# Reading a minibinder's interface with a CheW-like domain

The surface this binder covers belongs to a bacterial CheW-like domain-containing protein. It takes in an arginine-bearing N-terminal loop, an exposed strand edge and a neighboring patch of largely nonpolar side chains. All structures and binding outcomes here are computed, and none is measured.

Target: MRSEAPIHERTRGVLAYCVGGVWFGARVEEVAGLMQPERPAPLPHQREPLSGVIAFRGTMVPTFEIGSFLGIEPMRPSGQGYAVVLARGNDRFGVMVPEMPRLLPAREIREAELSTVDSELAEMIESVFESGDLRIHCLNYWSIINSIMPRAGTTPTAVTGG

Starting binder, 89 residues: DIPLFAKDQDIKSKTLDIGFDEDDDLVLILTFELKDGSIIRITFTYDEEEGTATITSSVDPDDPETVDVDIDDLNDDNFNAPLELFRNF

Predicted structure:
Amino acid sequence: MRSEAPIHERTRGVLAYCVGGVWFGARVEEVAGLMQPERPAPLPHQREPLSGVIAFRGTMVPTFEIGSFLGIEPMRPSGQGYAVVLARGNDRFGVMVPEMPRLLPAREIREAELSTVDSELAEMIESVFESGDLRIHCLNYWSIINSIMPRAGTTPTAVTGG
Amino acid sequence: DIPLFAKDQDIKSKTLDIGFDEDDDLVLILTFELKDGSIIRITFTYDEEEGTATITSSVDPDDPETVDVDIDDLNDDNFNAPLELFRNF
């Protein structure tokens, strides 16, 4: 079983989830799975939006509270919810969501023009899909993760200024 | 009905895997780990061209069961049957 689709392939569906009354999603081609962990294990020096690690198919996977990063208040206490495990190549991470996701097959969705009132949020939305009354914001998860995690081993050469 | 374990099982953990097989069919795999250490695995393979889903259930890993169903018969036209099972158990 593979978790990555070829370039330019039309999505086979969207895994949609609700955070703070706003619907977000991931193309199924980017999803490795779904878990219901009791609580992600905390890490030393952990900071928002990193929420810990979980074990997915024997591999430790970092988890993130995307709602906090997007400025959306958490709707429920920590320790409950679902982990949507995303994959790109060999990299995996989890998005902690408060409610059970819903699978929307390709025939039930339509891609819509990007519509947002917040320029920072617009930079993080890769595409928008509509399904009935739902408007699903598919995030550019890689861009979000890169903005959260410090670049290991890469030193900005700013030592000369000072 | 899908030939599954009895309801009210003592489930320790559950995982849903999502991906594509060699024929590029969407595959969803439910794995239930029971408190006694047993593993129950249910695989849904969706052939959207034929309108069929293949469901393989392995309560006993040595004697799995396989059932083919029309996708439209799965949970009364609900493509989310694997997620409904994941939520309810």
């Amino acid at each position: 079983m593979r978790s990555e689709a070829p370039i330019h392939e039309r999505t086979r569906g969207v895994l949609a989830y609700c955070v703070g009354g706003v619907w977000f999603g991931a193309r199924v081609e980017e999803v490795a799975g779904l878990m219901q962990p009791e609580r992600p294990a905390p890490l030393p020096h952990q900071r928002e939006p990193l929420s810990g690690v979980i074990a997915f198919r024997g591999t430790m996977v970092p988890t993130f509270e995307i709602g906090s990063f997007l400025g959306i208040e958490p709707m429920r206490p920590s320790g409950q919810g679902y982990a949507v495990v995303l994959a790109r190549g060999n990299d995996r991470f989890g998005v902690m969501v408060p409610e059970m996701p819903r699978l929307l097959p390709a025939r039930e969705i339509r891609e819509a023009e990007l519509s947002t009132v917040d320029s920072e949020l617009a930079e993080m939305i890769e595409s928008v899909f509509e399904s009935g009354d739902l408007r699903i914001h598919c995030l550019n998860y890689w861009s979000i993760i890169n903005s959260i995690m410090p670049r290991a081993g890469t030193t900005p050469t700013a030592v000369t200024g000072g | 009905d899908i030939p599954l374990f009895a309801k009210d099982q003592d489930i320790k953990s559950k995982t849903l895997d999502i991906g594509f097989d060699e024929d590029d069919d969407l595959v969803l795999i439910l794995t239930f780990e029971l408190k006694d250490g047993s593993i129950i695995r249910i695989t849904f393979t969706y052939d959207e061209e034929e309108g069929t889903a293949t469901i393989t259930s392995s309560v006993d890993p040595d004697d799995p069961e396989t059932v083919d169903v029309d996708i439209d018969d799965l949970n009364d036209d609900n493509f989310n049957a694997p997620l409904e099972l994941f939520r309810n158990f």

Each round makes its replacements in the best design so far and is compared with it.

## Round 1: p.Ile18Ser + p.Leu83Gly

What happens when side chains shrink in the binder's first strand and second helix?

Result: The modelled interaction gets much weaker, with no reliable pose. Previously, Ile18 touched target Val31 and formed a backbone hydrogen bond with Ala32, while Leu83 covered target Met100, Arg102 and Leu103. Lost nonpolar packing is a likely cause, though neither replacement is isolated.

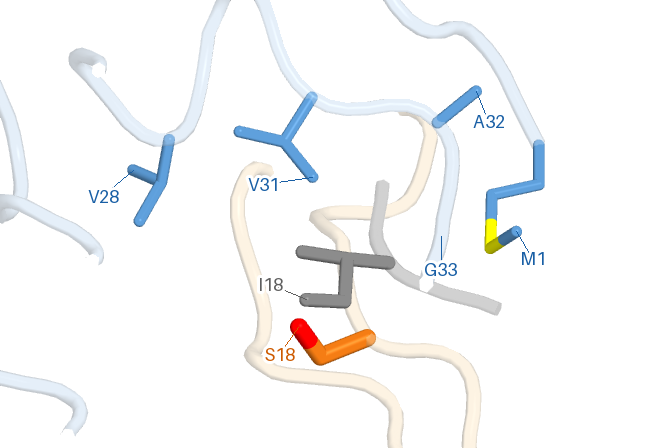
Binder p.Ile18Ser, laid onto the earlier pose near target Val31 and Ala32, with the old side chain gray, the new orange and target residues blue. These views use one predicted model apiece and draw its polar contacts as dashes; the text goes by what most predictions agree on, which may be fewer bonds.

## Round 2: p.Lys14Leu + p.Phe20Tyr

How does the first strand take a leucine and an added hydroxyl?

Result: The calculation disfavors the pair. Leu14 loses lysine's hydrogen bond to target Gln36. Tyr20 keeps the backbone bond to target Arg2, but leaves Arg12, Val28 and Glu29 for Glu4, Ala5 and Pro6. Either change could be responsible.

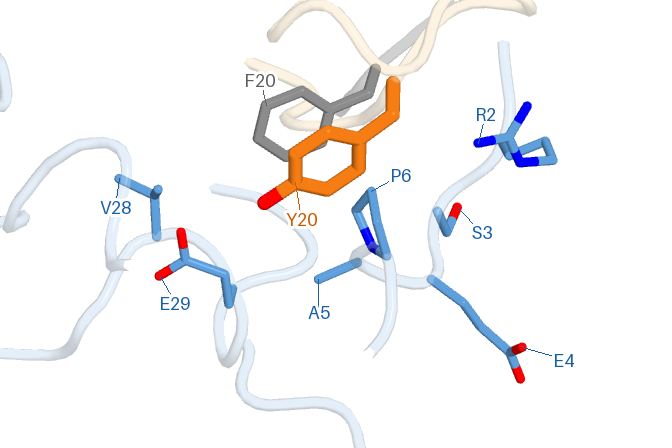
Binder p.Phe20Tyr near target Arg2, Glu4, Ala5 and Pro6.

## Round 3: p.Asp17Phe + p.Leu83Ala

What about a ring in the strand and a methyl group in the helix?

Result: This is computed to be highly unfavorable. Phe17 rests against target Arg57 without aspartate's salt bridge, and Ala83 only grazes target Met100 and Leu103. The pose shifts, and binder Lys14, Leu16 and Phe20 each lose a contact.

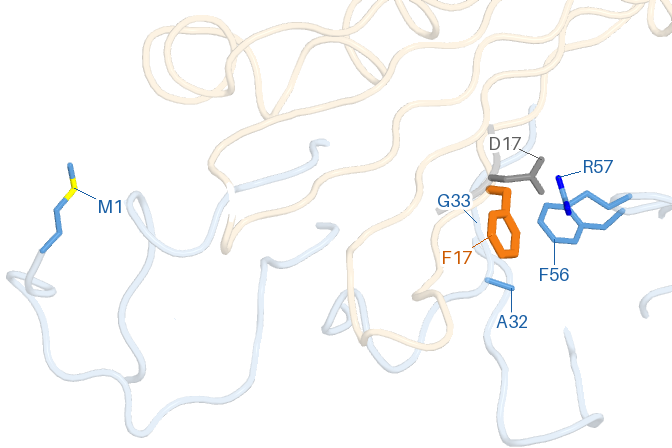
Binder p.Asp17Phe near target Met1, Phe56 and Arg57.

## Round 4: p.Asp17Tyr

What does a ring at position 17 do alone?

Result: It is predicted to be harmless, though no improvement. Tyr17 lies against target Arg57, while the salt bridge and several binder contacts with target Met1 and Arg2 disappear. The bridge thus seems dispensable, casting suspicion on Ala83 in round 3, although tyrosine is not phenylalanine.

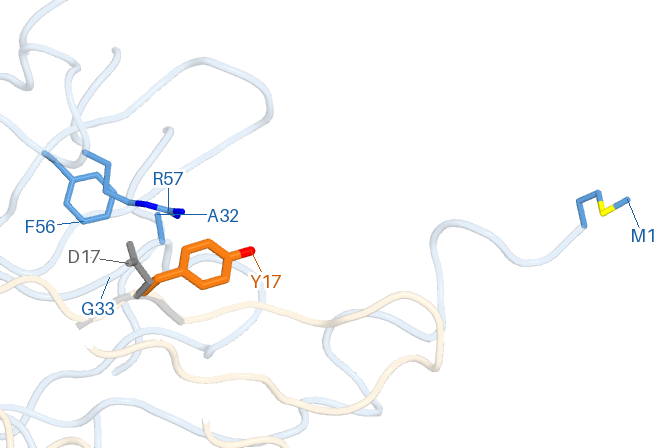
Binder p.Asp17Tyr near target Met1, Phe56 and Arg57.

## Round 5: p.Leu28His

Can histidine stand in for leucine on the second strand?

Result: The modelled interaction weakens sharply. Binder Leu28 nestles against target Leu103, which His28 scarcely reaches. A flat, polar ring is probably a poor partner for that aliphatic side chain.

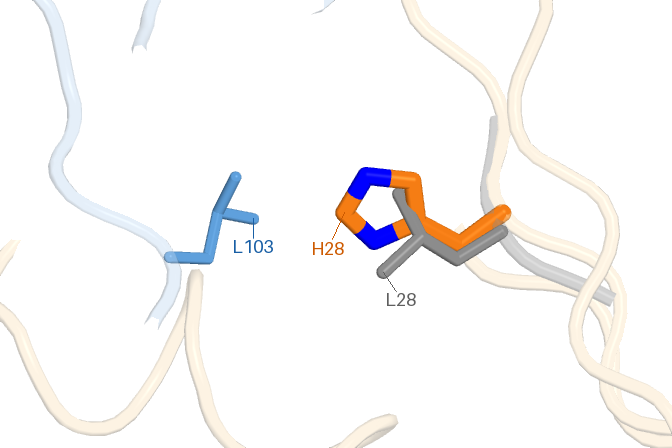
Binder p.Leu28His beside target Leu103.

## Round 6: p.Lys14Met + p.Leu83Arg

Suppose the strand loses a positive charge and the helix gains one?

Result: The combination is predicted to be harmful. Met14 bonds to target Gln36 through its backbone, but Arg83 finds no stable partner. In a shifted pose, binder Glu84 and Leu85 gain contacts while Phe79 leaves target Leu103 and Pro105. Arginine may suit this patch poorly, with target Arg102 nearby.

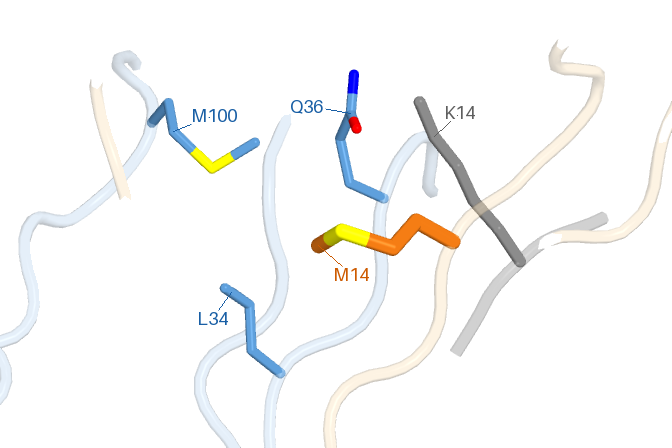
Binder p.Lys14Met near target Leu34, Gln36 and Met100.

## Round 7: p.Asp21His

How does histidine fare at this acidic first-strand position?

Result: It is disfavored by the calculation. Asp21's backbone-mediated hydrogen bond to target Arg2 goes, and binder Phe20 and Asp24 also lose that arginine. The aspartate may help organize this corner of the interface.

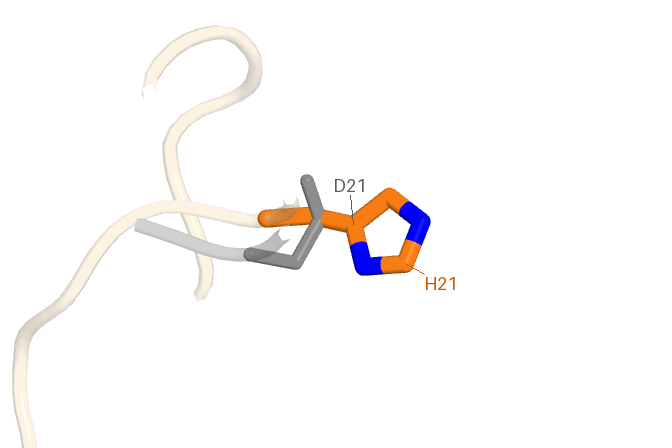
Binder p.Asp21His, with no target residue close enough to draw.

## Round 8: p.Phe20Gln

What if an amide replaces the first strand's aromatic ring?

Result: The modelled interaction gets weaker. Phe20 sat among target Arg2, Arg12, Val28 and Glu29, whereas Gln20 just brushes Arg12 and Glu29. Neighboring contacts with target Met1 and Arg2 also vanish. Glutamine presumably lacks the broad face this site accommodates.

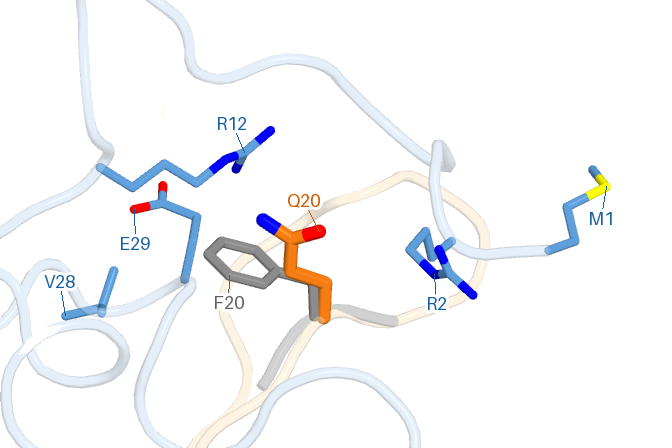
Binder p.Phe20Gln near target Arg2, Arg12, Val28 and Glu29.

## Round 9: p.Ile18Met

Does branching matter at this strand position?

Result: The modelled interaction is essentially unchanged. Met18 retains target Val31 and the backbone bond with Ala32, and also reaches Val28. Either nonpolar shape appears adequate, and Ile18 stays.

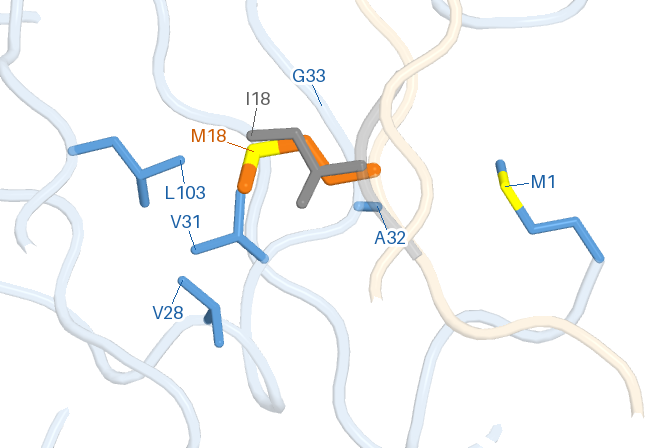
Binder p.Ile18Met near target Val28, Val31 and Ala32.

## Round 10: p.Glu22Tyr

What does a tyrosine do in the loop after the first strand?

Result: The calculation is indifferent. Glu22 only skims target Arg2, and Tyr22 makes no lasting contact, so little seems at stake.

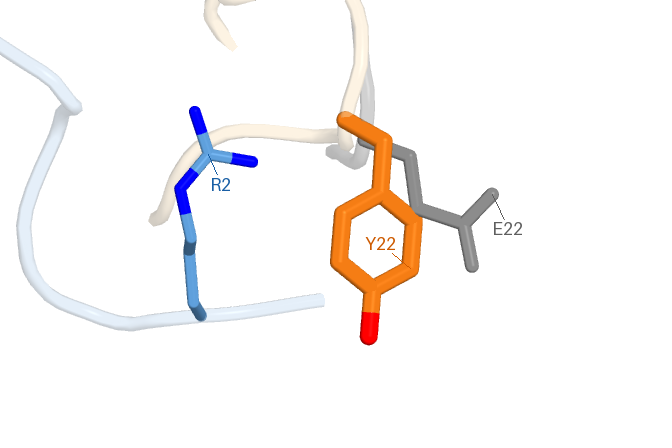
Binder p.Glu22Tyr near target Arg2.

## Round 11: p.Leu83Met

How does methionine serve in the second helix?

Result: It is computed to be neutral. Met83 keeps target Met100 and trades Arg102 and Leu103 for Leu15 and Pro101. Unlike glycine, alanine or arginine, it preserves uncharged bulk, which may be what counts. Leu83 stays.

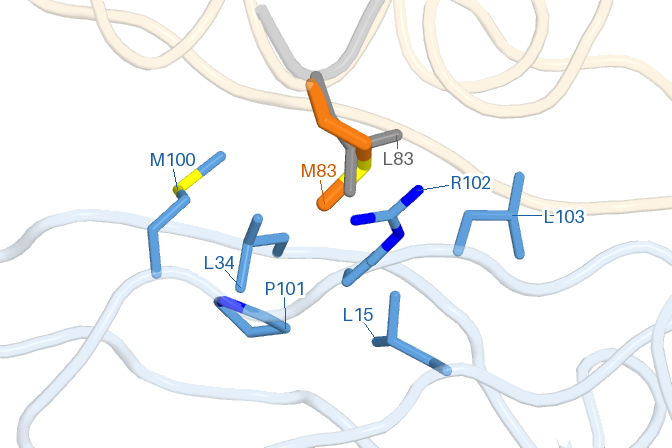
Binder p.Leu83Met near target Leu15, Met100, Pro101 and Leu103.

## Round 12: p.Leu16Asn + p.Leu26Tyr

What follows from changing a leucine in each of the first two strands?

Result: The pair is predicted to be very harmful, leaving no trustworthy pose. Leu16 met target Leu34 through both packing and a backbone hydrogen bond, while Leu26 lightly touched target Arg12 and Leu103. Asparagine could spoil the strand pairing, or tyrosine could crowd its surroundings.

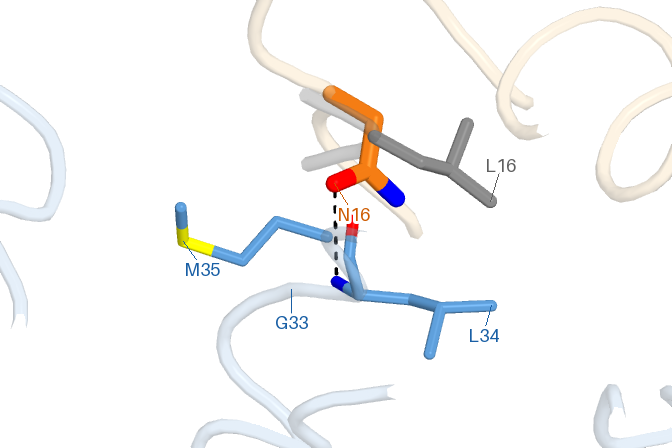
Binder p.Leu16Asn near target Gly33, Leu34 and Met35.

## Round 13: p.Arg87Lys

Does the kind of positive side chain matter late in the second helix?

Result: Lysine is favored by the calculation and joins the best design so far. Both residues lean on target Met100, so the contacts do not explain the gain.

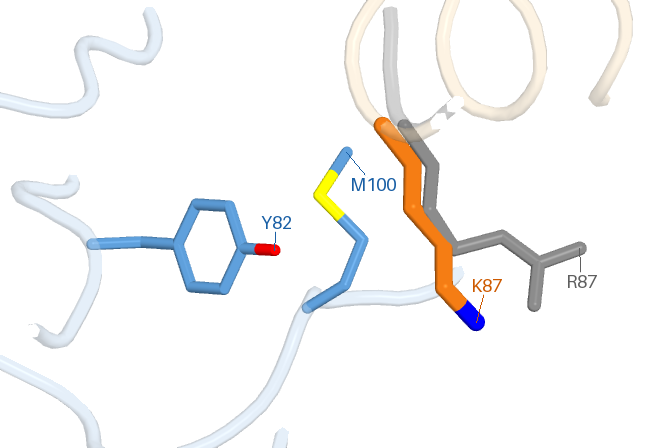
Binder p.Arg87Lys near target Tyr82 and Met100.

## Round 14: p.Ala6Leu + p.Asp70Leu

What do leucines bring to the first helix and fifth strand?

Result: The modelled interaction gets stronger, and both are carried forward alongside Lys87. Neither position steadily touches the target before or after. An effect on the binder's own fold is conceivable, but neither replacement can be credited alone.

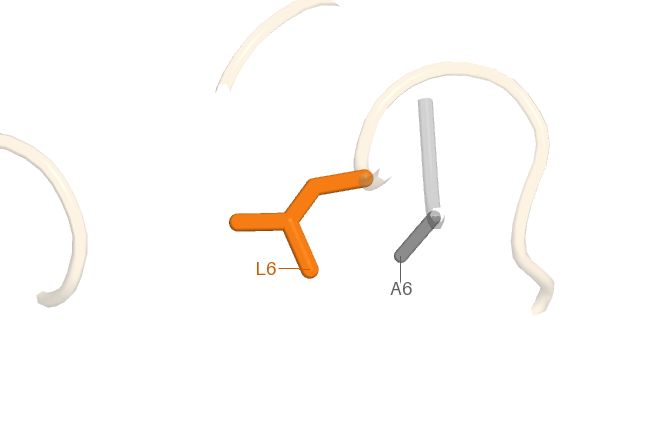
Binder p.Ala6Leu, with no target residue close enough to draw.

## Round 15: p.Asp17Glu

What if this first-strand acid grows by one carbon?

Result: The replacement is predicted to make little difference. Glu17 keeps the salt bridge with target Arg57 and lies against that residue instead of Met1, while binder Ile18 loses target Val31. The position again looks tolerant, and Asp17 stays.

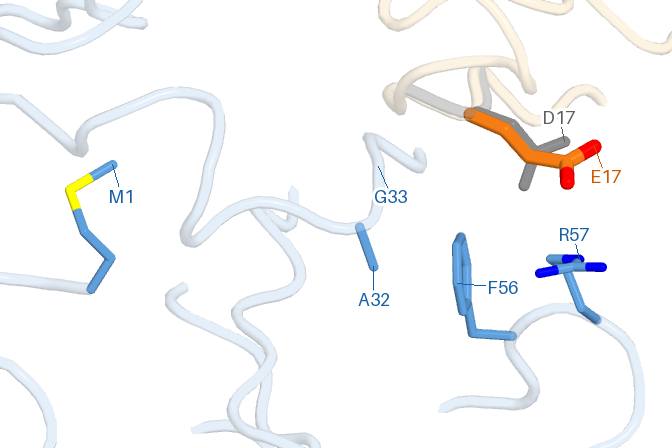
Binder p.Asp17Glu near target Met1, Phe56 and Arg57.

## Round 16: p.Asp76Pro + p.Phe79Ile

How does the second helix respond to a proline and an isoleucine?

Result: Together they are computed to be unfavorable. Pro76 removes a negative charge close to target Glu108, and Ile79 still touches target Leu103 and Pro105, so the contacts offer no clear cause. Proline may strain the helix, or isoleucine may cover less surface.

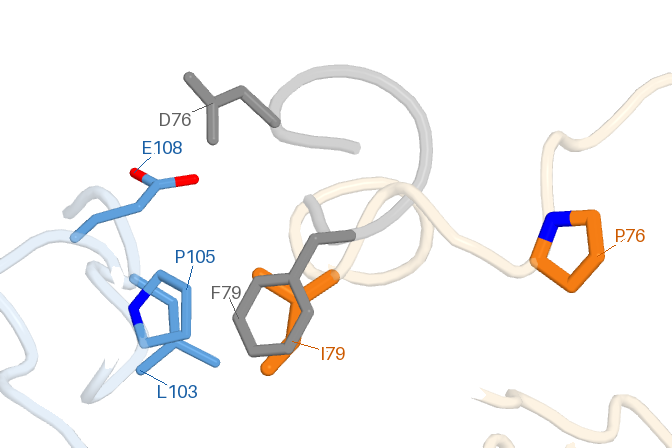
Binder p.Asp76Pro + p.Phe79Ile near target Leu103, Pro105 and Glu108.

## Round 17: p.Phe20Val + p.Asp21Glu

What comes of a smaller nonpolar residue beside a longer acid in the first strand?

Result: The calculation disfavors them. Of phenylalanine's target partners, now Arg2, Ala5, Arg12 and Glu29, Val20 keeps only Arg12. Glu21 loses the hydrogen bond to target Arg2. Both losses echo rounds 7 and 8, but their shares are unknown.

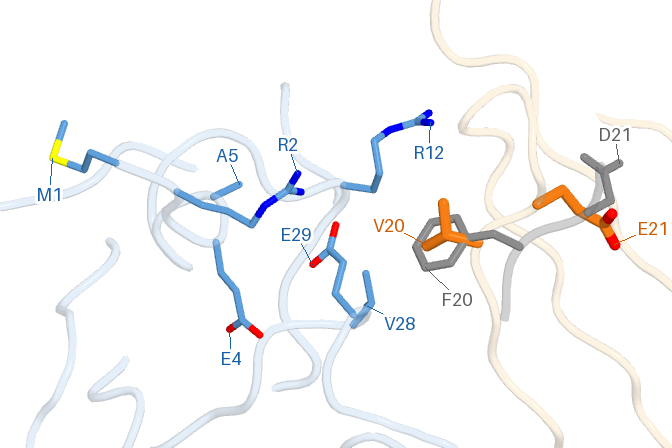
Binder p.Phe20Val + p.Asp21Glu near target Arg2, Ala5, Arg12 and Glu29.

## What this target wants from a binder

The best design overall comes from round 14 and carries p.Ala6Leu + p.Asp70Leu + p.Arg87Lys. Its modelled interaction is much stronger than the starting binder's, and its interface is confidently predicted.

Final binder: DIPLFLKDQDIKSKTLDIGFDEDDDLVLILTFELKDGSIIRITFTYDEEEGTATITSSVDPDDPETVDVLIDDLNDDNFNAPLELFKNF

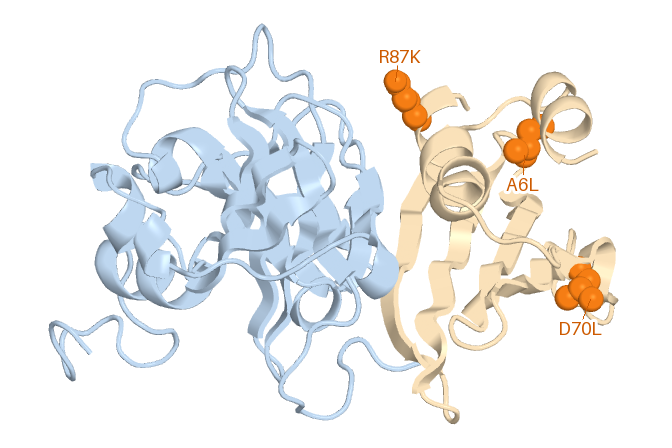
The final complex, with the target pale blue, the binder pale orange and side chains that differ from the start as orange spheres.

The predictions favor a strand that pairs with target Ala32 and Leu34, through binder Leu16 and an isoleucine or methionine at 18. Toward the target's N-terminus they favor binder Phe20 and Asp21, with Asp24 bridging target Arg2 and Arg12. Over target Met100 to Pro105 they favor nonpolar bulk: binder Leu28, Phe79, leucine or methionine at 83, and Phe86, although Phe86 is never varied and Phe79 never alone.

Binder positions 17 and 22 tolerate the single replacements tried. Lys87 and the Leu6 and Leu70 pair are predicted to be helpful for reasons the contacts leave open.

The clearest things to avoid in the binder are histidine at 21 or 28 and glutamine at 20. On evidence from paired replacements only, the predictions also argue against small polar residues at 16 or 18, tyrosine or valine at 20, and tiny or positively charged residues at 83.